A histidine leads into a short loop, followed by a proline, an isoleucine and a second histidine, on the target considered here: the phage tail assembly chaperone from Thalassolituus, or possibly one domain of it.

Target sequence: MNALCKNPKYNANGSIDVDVNHPIHGWIPFTASPTDTESHGLLIYQAAVSGAYGDVAPYIKSQEEIMSEVLAERDRRVYSIDQVAMNPIRWGALTDEEKAAMSEARDSLLAIEQQAGFPENIIWPDMPVNI

The binder is a nanobody with this starting sequence: QVQLVESGGGLVQAGGSLRLSCAASRSISSFLFIGWYRQAPGKQRELVADIFFRGITGYADSVKGRFTIARDNAKNTAYLQMNSLKPEDTAVYYCNAVYPGADGEELWGQGTQVTVSS

In silico complex, binder last:
């Protein structure tokens, strides 16, 4: 008798992907979560963690995923700078030195892809204190 | 011990309706699959309808548009509404469920006879 599930693999968020063996439809992909509100989902997760379907393969981020996460964080930081720069009261309250630091941080963020360690090993620029 | 008990079978004229019930002795929301098979004399048991995880339903081509499967988690019961019955629907109908685990525990009810007369 074939196992109910096979090929368990962790996802980035800690859930486990498996293939479920339906007697008519064959192997169907299913994602089991430790926080699943449905009892069968939680039961599959627990069985997978216990080794019932073999060792659960670890999650390994692709280079594309790592790059996407770095670019998203870059965008978040640029957005934070731009929220200050777009507000005349906040921008006007900065010293010339602070404005220069904001501009330099922004330039460094926009050039993030040119770092030798991109995307795996990023040196993030210091963010100005008031952000 | 988990048990499945069918009810609602009987004799009905062609064109009539029946509703089968399958009562489970434990939470029906814990089943991965629950559904209905049927077996006519001299034939292999065949899938009629099922409900998968996330409420996905499936139907045999011969019953599409006529039968509807549903479940009521509060009552731990699955239902098969059979409309526009035909003599070829005559069979013993079995409730079937798969409970999650390493090998998947398969459960069968005792069966209920459905006879459709001309």
């Amino acid at each position: 008798m074939n196992a109910l599930c096979k090929n368990p693999k962790y996802n980035a968020n800690g859930s486990i992907d498996v293939d479920v063996n339906h007697p008519i439809h064959g192997w169907i992909p299913f994602t089991a979560s430790p926080t699943d509100t449905e009892s069968h989902g939680l039961l599959i997760y627990q069985a997978a963690v216990s080794g019932a379907y073999g060792d659960v393969a670890p999650y390994i981020k692709s280079q594309e995923e790592i790059m996407s996460e770095v670019l998203a964080e870059r965008d978040r930081r640029v957005y934070s700078i731009d929220q200050v720069a777009m507000n005349p009261i906040r921008w006007g309250a900065l010293t010339d030195e602070e404005k220069a630091a904001m501009s330099e941080a922004r330039d460094s963020l926009l050039a993030i892809e040119q770092q030798a360690g991109f995307p795996e090993n990023i040196i993030w620029p210091d963010m100005p204190v008031n952000i | 011990q988990v048990q499945l008990v069918e009810s609602g079978g009987g004799l009905v004229q062609a064109g009539g309706s029946l509703r089968l019930s399958c009562a489970a002795s434990r939470s029906i929301s814990s089943f991965l699959f629950i559904g209905w098979y049927r077996q006519a004399p001299g034939k292999q048991r065949e899938l009629v309808a099922d409900i998968f995880f996330r409420g996905i339903t499936g139907y045999a081509d011969s019953v599409k548009g006529r039968f509807t499967i549903a479940r009521d988690n509060a009552k731990n019961t699955a239902y098969l509404q059979m409309n526009s019955l035909k003599p070829e629907d005559t069979a013993v109908y079995y409730c079937n469920a798969v409970y999650p685990g390493a090998d998947g525990e398969e459960l069968w009810g005792q069966g209920t006879q459905v006879t459709v007369s001309s």

The target's H22–H25 loop lies near strand residues V20, I28 and F30, an acidic loop bearing D36 and E38, a helix beginning at S39, and the N-terminal L4. All structures and outcomes here are computational predictions, not measured results. Residues are numbered sequentially along each chain, without antibody numbering conventions. Each variant is compared with its parent, the best design so far. The starting nanobody has no reliably modelled pose.

Changing L32->I in CDR1 and D50->G in CDR2 gives a variant that ranks worse. One change moves a side-chain branch and the other removes a charge, but neither design docks convincingly, so contacts cannot explain the drop.

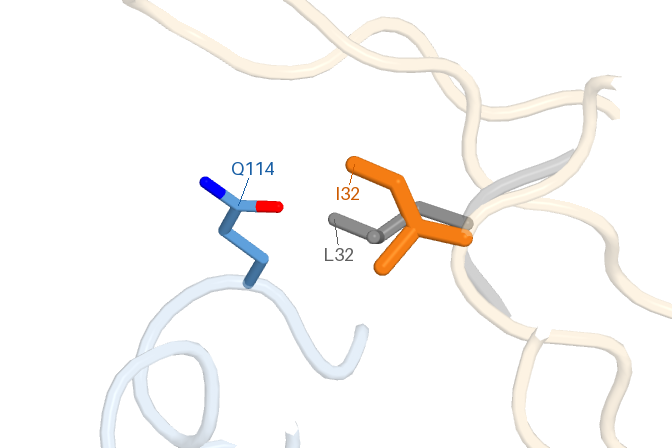
The L32->I change near target Q114, with the old side chain in gray, the new one in orange and target residues in blue. Each close-up shows one of several predicted models, with close polar atoms joined by dashes; the description keeps to bonds found in a majority of the models.

F33->S in CDR1 and D103->Y in CDR3 leave the ranking about level. With the pose still uncertain, this says little about either position, and the starting design remains the parent.

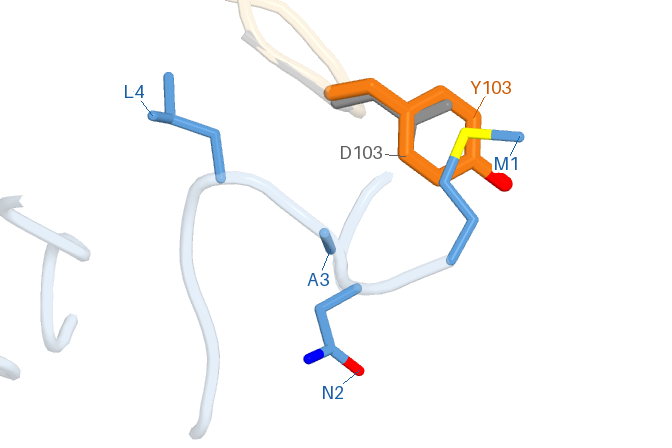
The D103->Y change beside target M1, N2, A3 and L4.

The CDR1 pair S29->D and F33->W outperforms the parent in silico, and a credible pose appears. Binder D29 hydrogen-bonds to target S39 and makes backbone-mediated bonds with H40, while binder W33 rests against target H22 and P23. Aspartate often suits the start of a helix, which may help here, though the two contributions cannot be separated. Both changes carry forward.

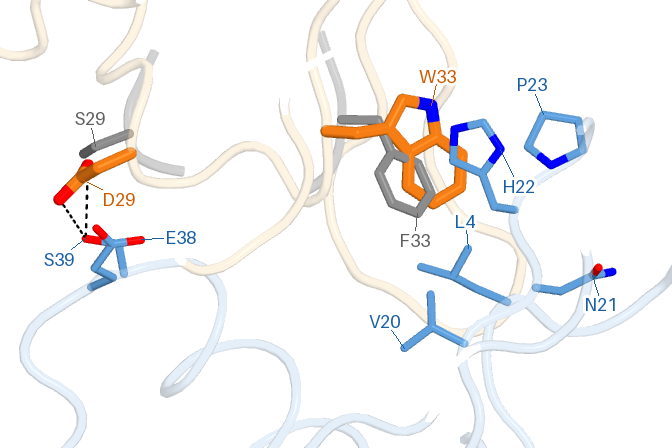
The F33->W and S29->D changes with target H22, P23, E38 and S39.

D29->N with A102->V in CDR3 is disfavored by the calculation. In the parent, binder D29 holds the helix start and A102 pairs its backbone with target L4; the variant has no dependable pose. Losing the charge or crowding that backbone pairing could each be responsible.

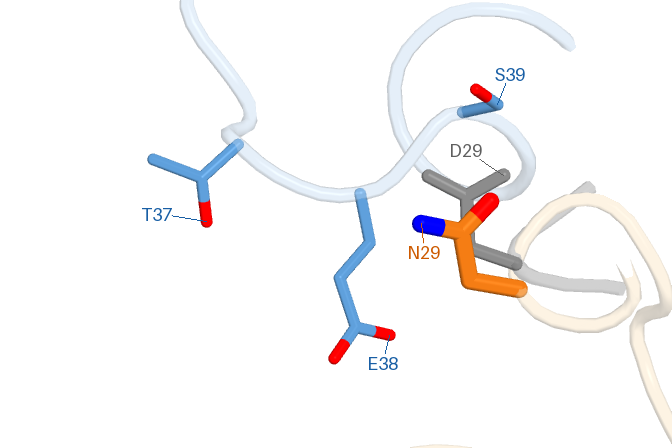
The D29->N change near target T37, E38 and S39.

L32->K, on its own, ranks far worse. Binder L32 nestles against target L4, V20 and I44, and with lysine the model no longer settles on a pose. This hydrophobic patch probably offers nothing to offset the cost of burying a charge.

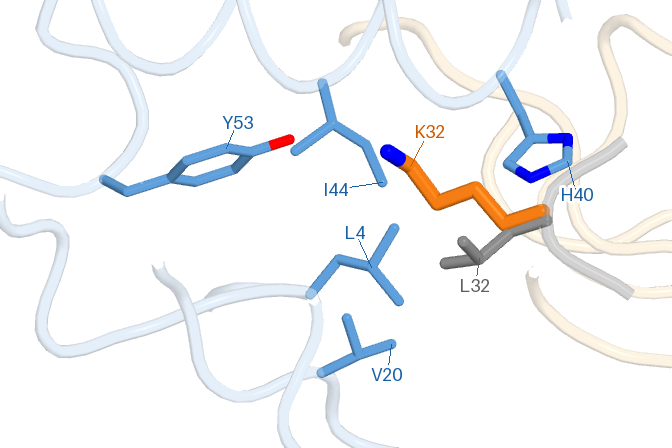
The L32->K change among target L4, V20, H40 and I44.

The calculation favors F52->I in CDR2. The phenylalanine lies against target H22, H25 and I28, whereas isoleucine only grazes H22 and I28. Elsewhere, binder D29 and R54 gain contact with target E38, and D29 adds a bond to the S39 backbone, although binder F53 leaves target H40. The smaller residue may let the nanobody seat better against the acidic loop. This variant becomes the parent.

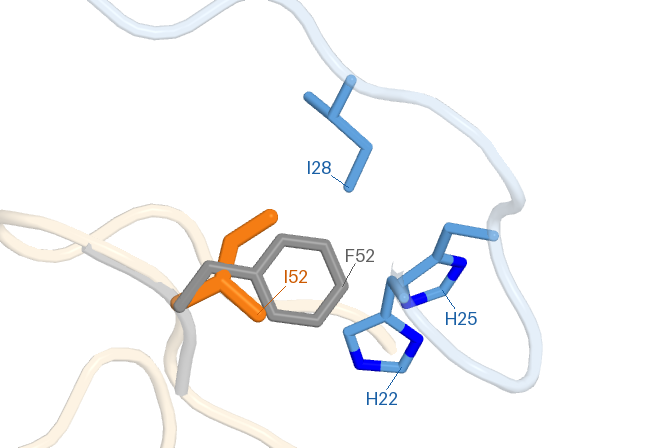
The F52->I change beside target H22, H25 and I28.

W33->S together with Y99->D in CDR3 ranks better. Binder S33 gives up tryptophan's broad contact with target V20, H22 and P23 but hydrogen-bonds to H22. Binder L32 now meets V20 and V98 meets P23, plausibly using the freed room. Position 99 loses its packing on target L43, and the aspartate finds no lasting partner. Both changes are kept, with the credit unresolved.

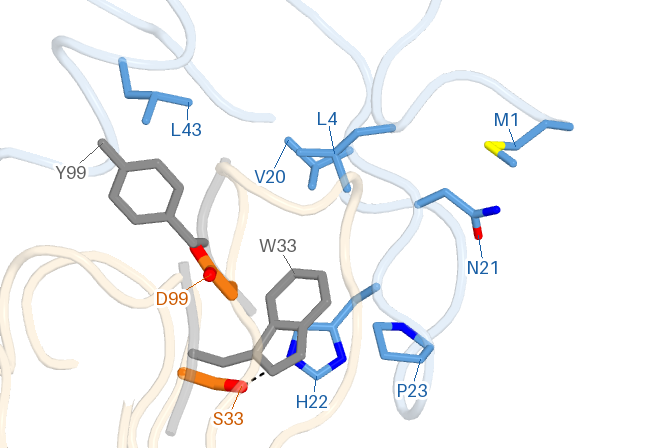
The W33->S and Y99->D changes with target V20, H22, P23 and L43.

Combining L32->R with F53->A in CDR2 underperforms by a wide margin in silico, leaving no trustworthy pose. In the parent, binder L32 covers target L4 and V20, and binder F53 covers V20, I28 and F30. Arginine likely shares lysine's difficulty, so the cost of removing the aromatic ring is unknown.

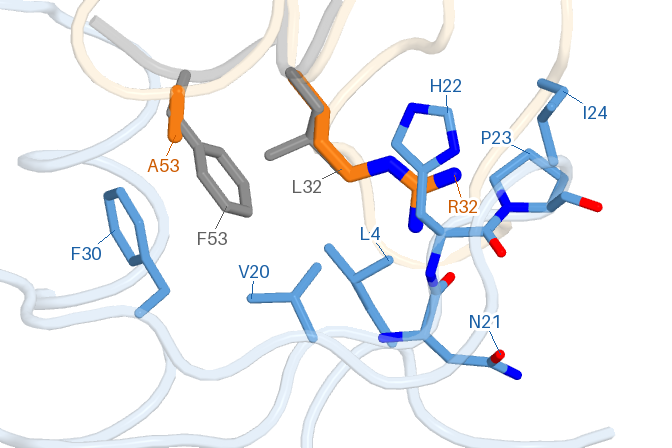
The L32->R and F53->A changes near target L4, V20 and F30.

With S30->T in CDR1 and I52->T, the variant ranks far worse. Binder S30's backbone-mediated bond to target S39 gives way to glancing contacts, while T52 presses on target I28. The nanobody shifts: its L32 moves onto target H22, I28 and F30, and its D29 loses E38 and a bond to the S39 backbone. Either threonine could drive the movement.

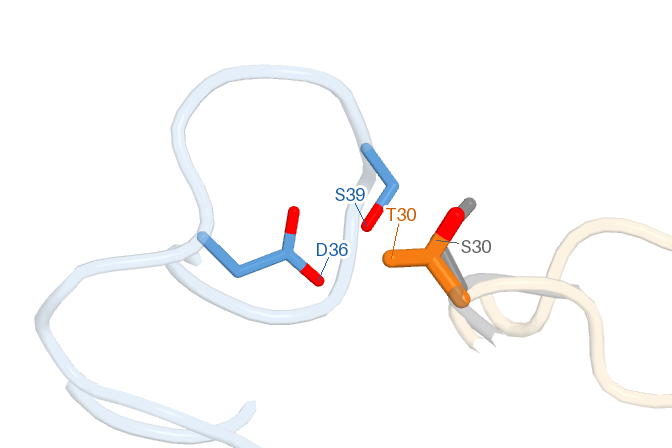
The S30->T change beside target D36 and S39.

The CDR3 changes D103->N and E106->M are favored by the calculation. Binder D103 only brushes target L4, but N103 hydrogen-bonds to the backbone of N2 and L4; an amide can donate bonds that a carboxylate cannot. Binder M106 keeps glutamate's contacts with target P23 and I24, and is presumably a better match for these nonpolar residues. Either or both may help, and both enter the parent.

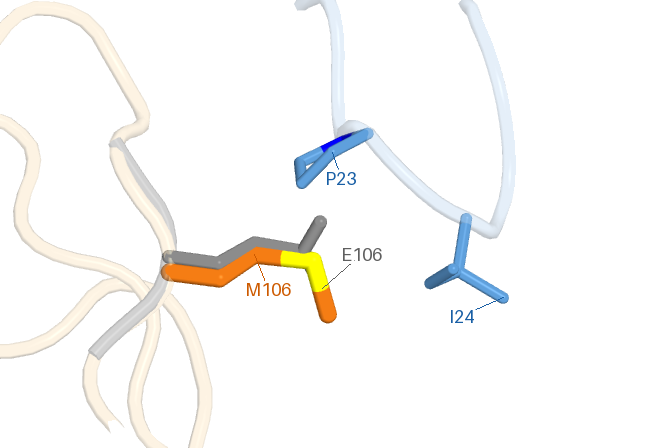
The E106->M change against target P23 and I24.

G101->L in CDR3 makes little difference to the ranking. Leucine packs against target L43, which glycine hardly reaches, but binder P100 loses its contacts with target H40 and L43. The new packing seems to replace existing packing, and the parent keeps glycine.

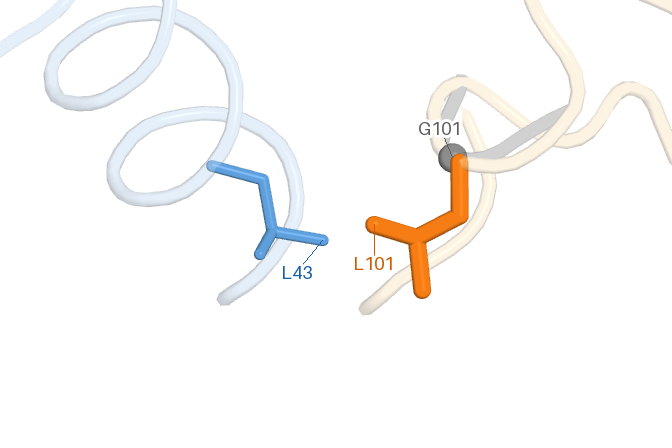
The G101->L change next to target L43.

The single CDR2 change R54->H is strongly disfavored. Binder R54 forms a salt bridge with target D36, bonds to the T31 backbone and lies along F30 and E38. Histidine retains only F30, and binder D29 and S30 each lose a bond to target S39. Shorter and mostly neutral, histidine probably cannot secure the acidic loop.

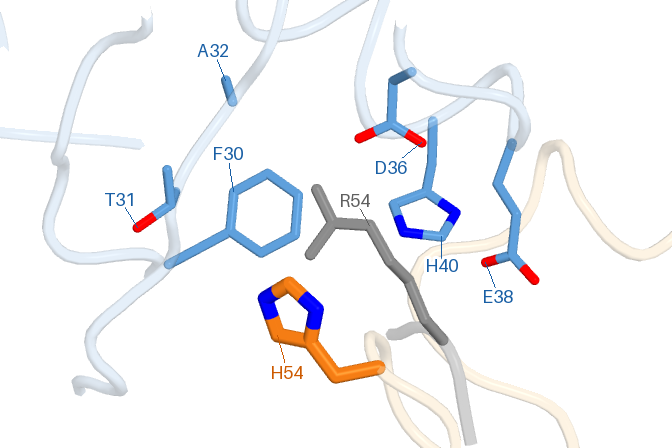
The R54->H change with target F30, T31, D36 and E38.

G55->D, also in CDR2, ranks about the same as the parent and is not adopted. Neither residue makes a persistent target contact. Binder R54 loses its contacts with target F30 and T31 at no evident cost, suggesting that its interaction with the acidic loop matters more.

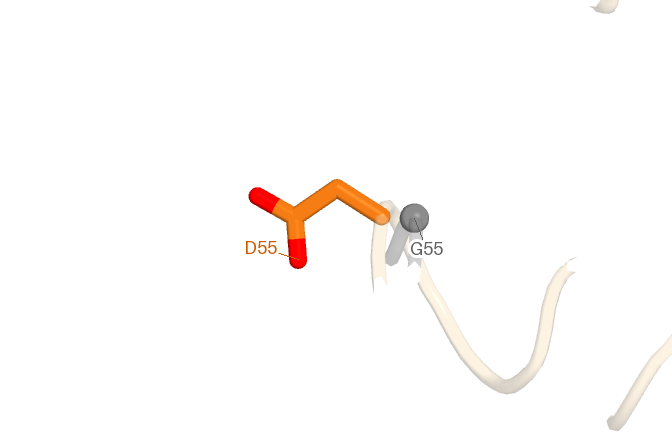
The G55->D change, with no target residue close enough to be drawn.

Pairing I52->Q with N103->F ranks far worse. Binder Q52 sits more firmly on target H25 and I28, while F103 trades asparagine's hydrogen bonds to the target backbone for packing on L4. The pose moves, again carrying binder L32 toward target H22, I28 and F30 and costing D29 bonds to S39. Both polar replacements of I52 accompany such a shift, but neither is tested alone.

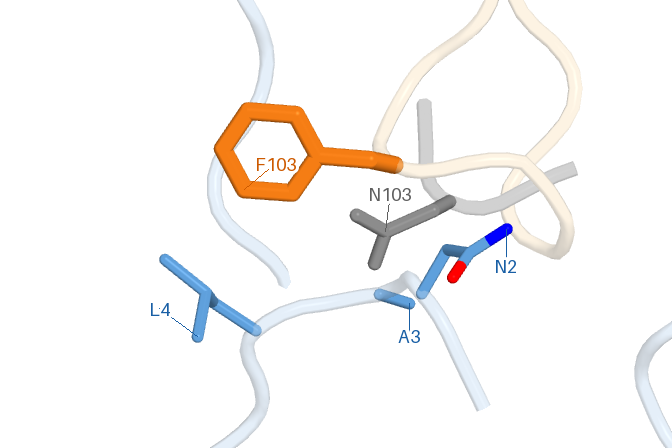
The N103->F change beside target N2, A3 and L4.

L32->Y with R54->L underperforms heavily in silico. Binder Y32 keeps target L4 and V20, adds N21 and I44, and bonds to the N21 backbone. Binder L54 retains only target F30, forfeiting the salt bridge. The pose shifts and binder D29 loses bonds to target S39, so tyrosine's extra contacts do not rescue the pair.

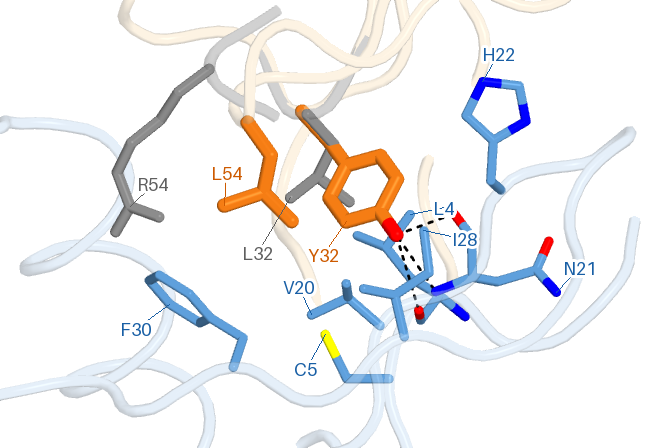
The L32->Y and R54->L changes with target L4, V20, N21 and F30.

For L32->F with R54->F, the ranking is far worse and no convincing pose remains. Phenylalanine cannot reproduce binder R54's salt bridge to target D36, and at position 32 it may be too bulky for the space by target L4 and V20. The pairing leaves each effect uncertain.

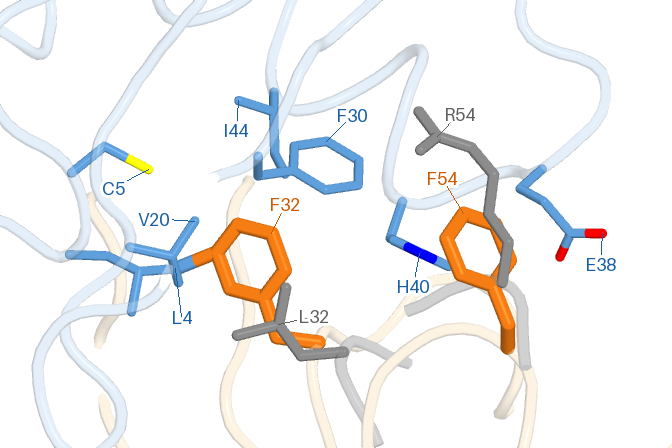
The R54->F and L32->F changes near target L4, V20, F30 and E38.

The best design carries S29->D, F33->S, F52->I, Y99->D, D103->N and E106->M. It ranks far better than the start, with a moderately confident predicted interface.

Its sequence is: QVQLVESGGGLVQAGGSLRLSCAASRSIDSFLSIGWYRQAPGKQRELVADIIFRGITGYADSVKGRFTIARDNAKNTAYLQMNSLKPEDTAVYYCNAVDPGANGEMLWGQGTQVTVSS

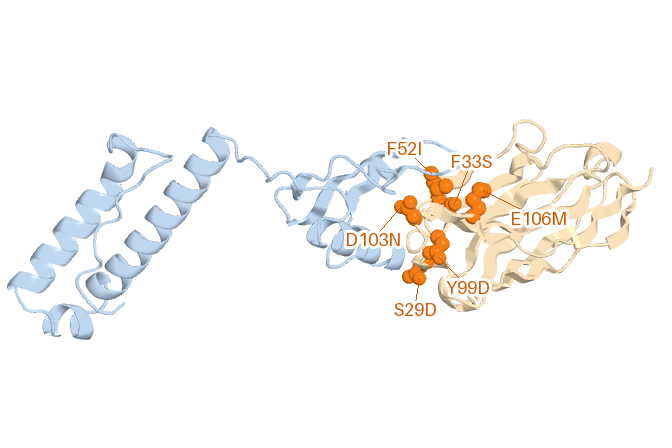
The whole final complex, with the target in pale blue, the binder in pale orange and side chains that differ from the start as orange spheres.

The predictions favor a binder that holds the target's acidic loop and helix start through polar interactions. Arginine at binder position 54 pairs with target D36, framework R71 and N73 engage E38, and aspartate at position 29 bonds to S39 and H40. The neighboring hydrophobic surface appears to suit leucine at binder position 32, against target L4 and V20, and phenylalanine at 53, against V20, I28 and F30.

Around the target's histidine loop, the favored binder has a small hydrogen-bonding residue at 33, a compact hydrophobic one at 52, and nonpolar side chains at 98 and 106 over target P23 and I24. An amide at binder position 103 reaches the target's N-terminal backbone. Support for positions 29, 33, 53, 103 and 106 comes only from paired changes.

The calculations argue most clearly against a positive charge at binder position 32 and against losing R54. Aromatics at 32 and polar residues at 52 also look unpromising, on less direct evidence, and added contacts are not favored when they come with a loosened hold on the target's helix start.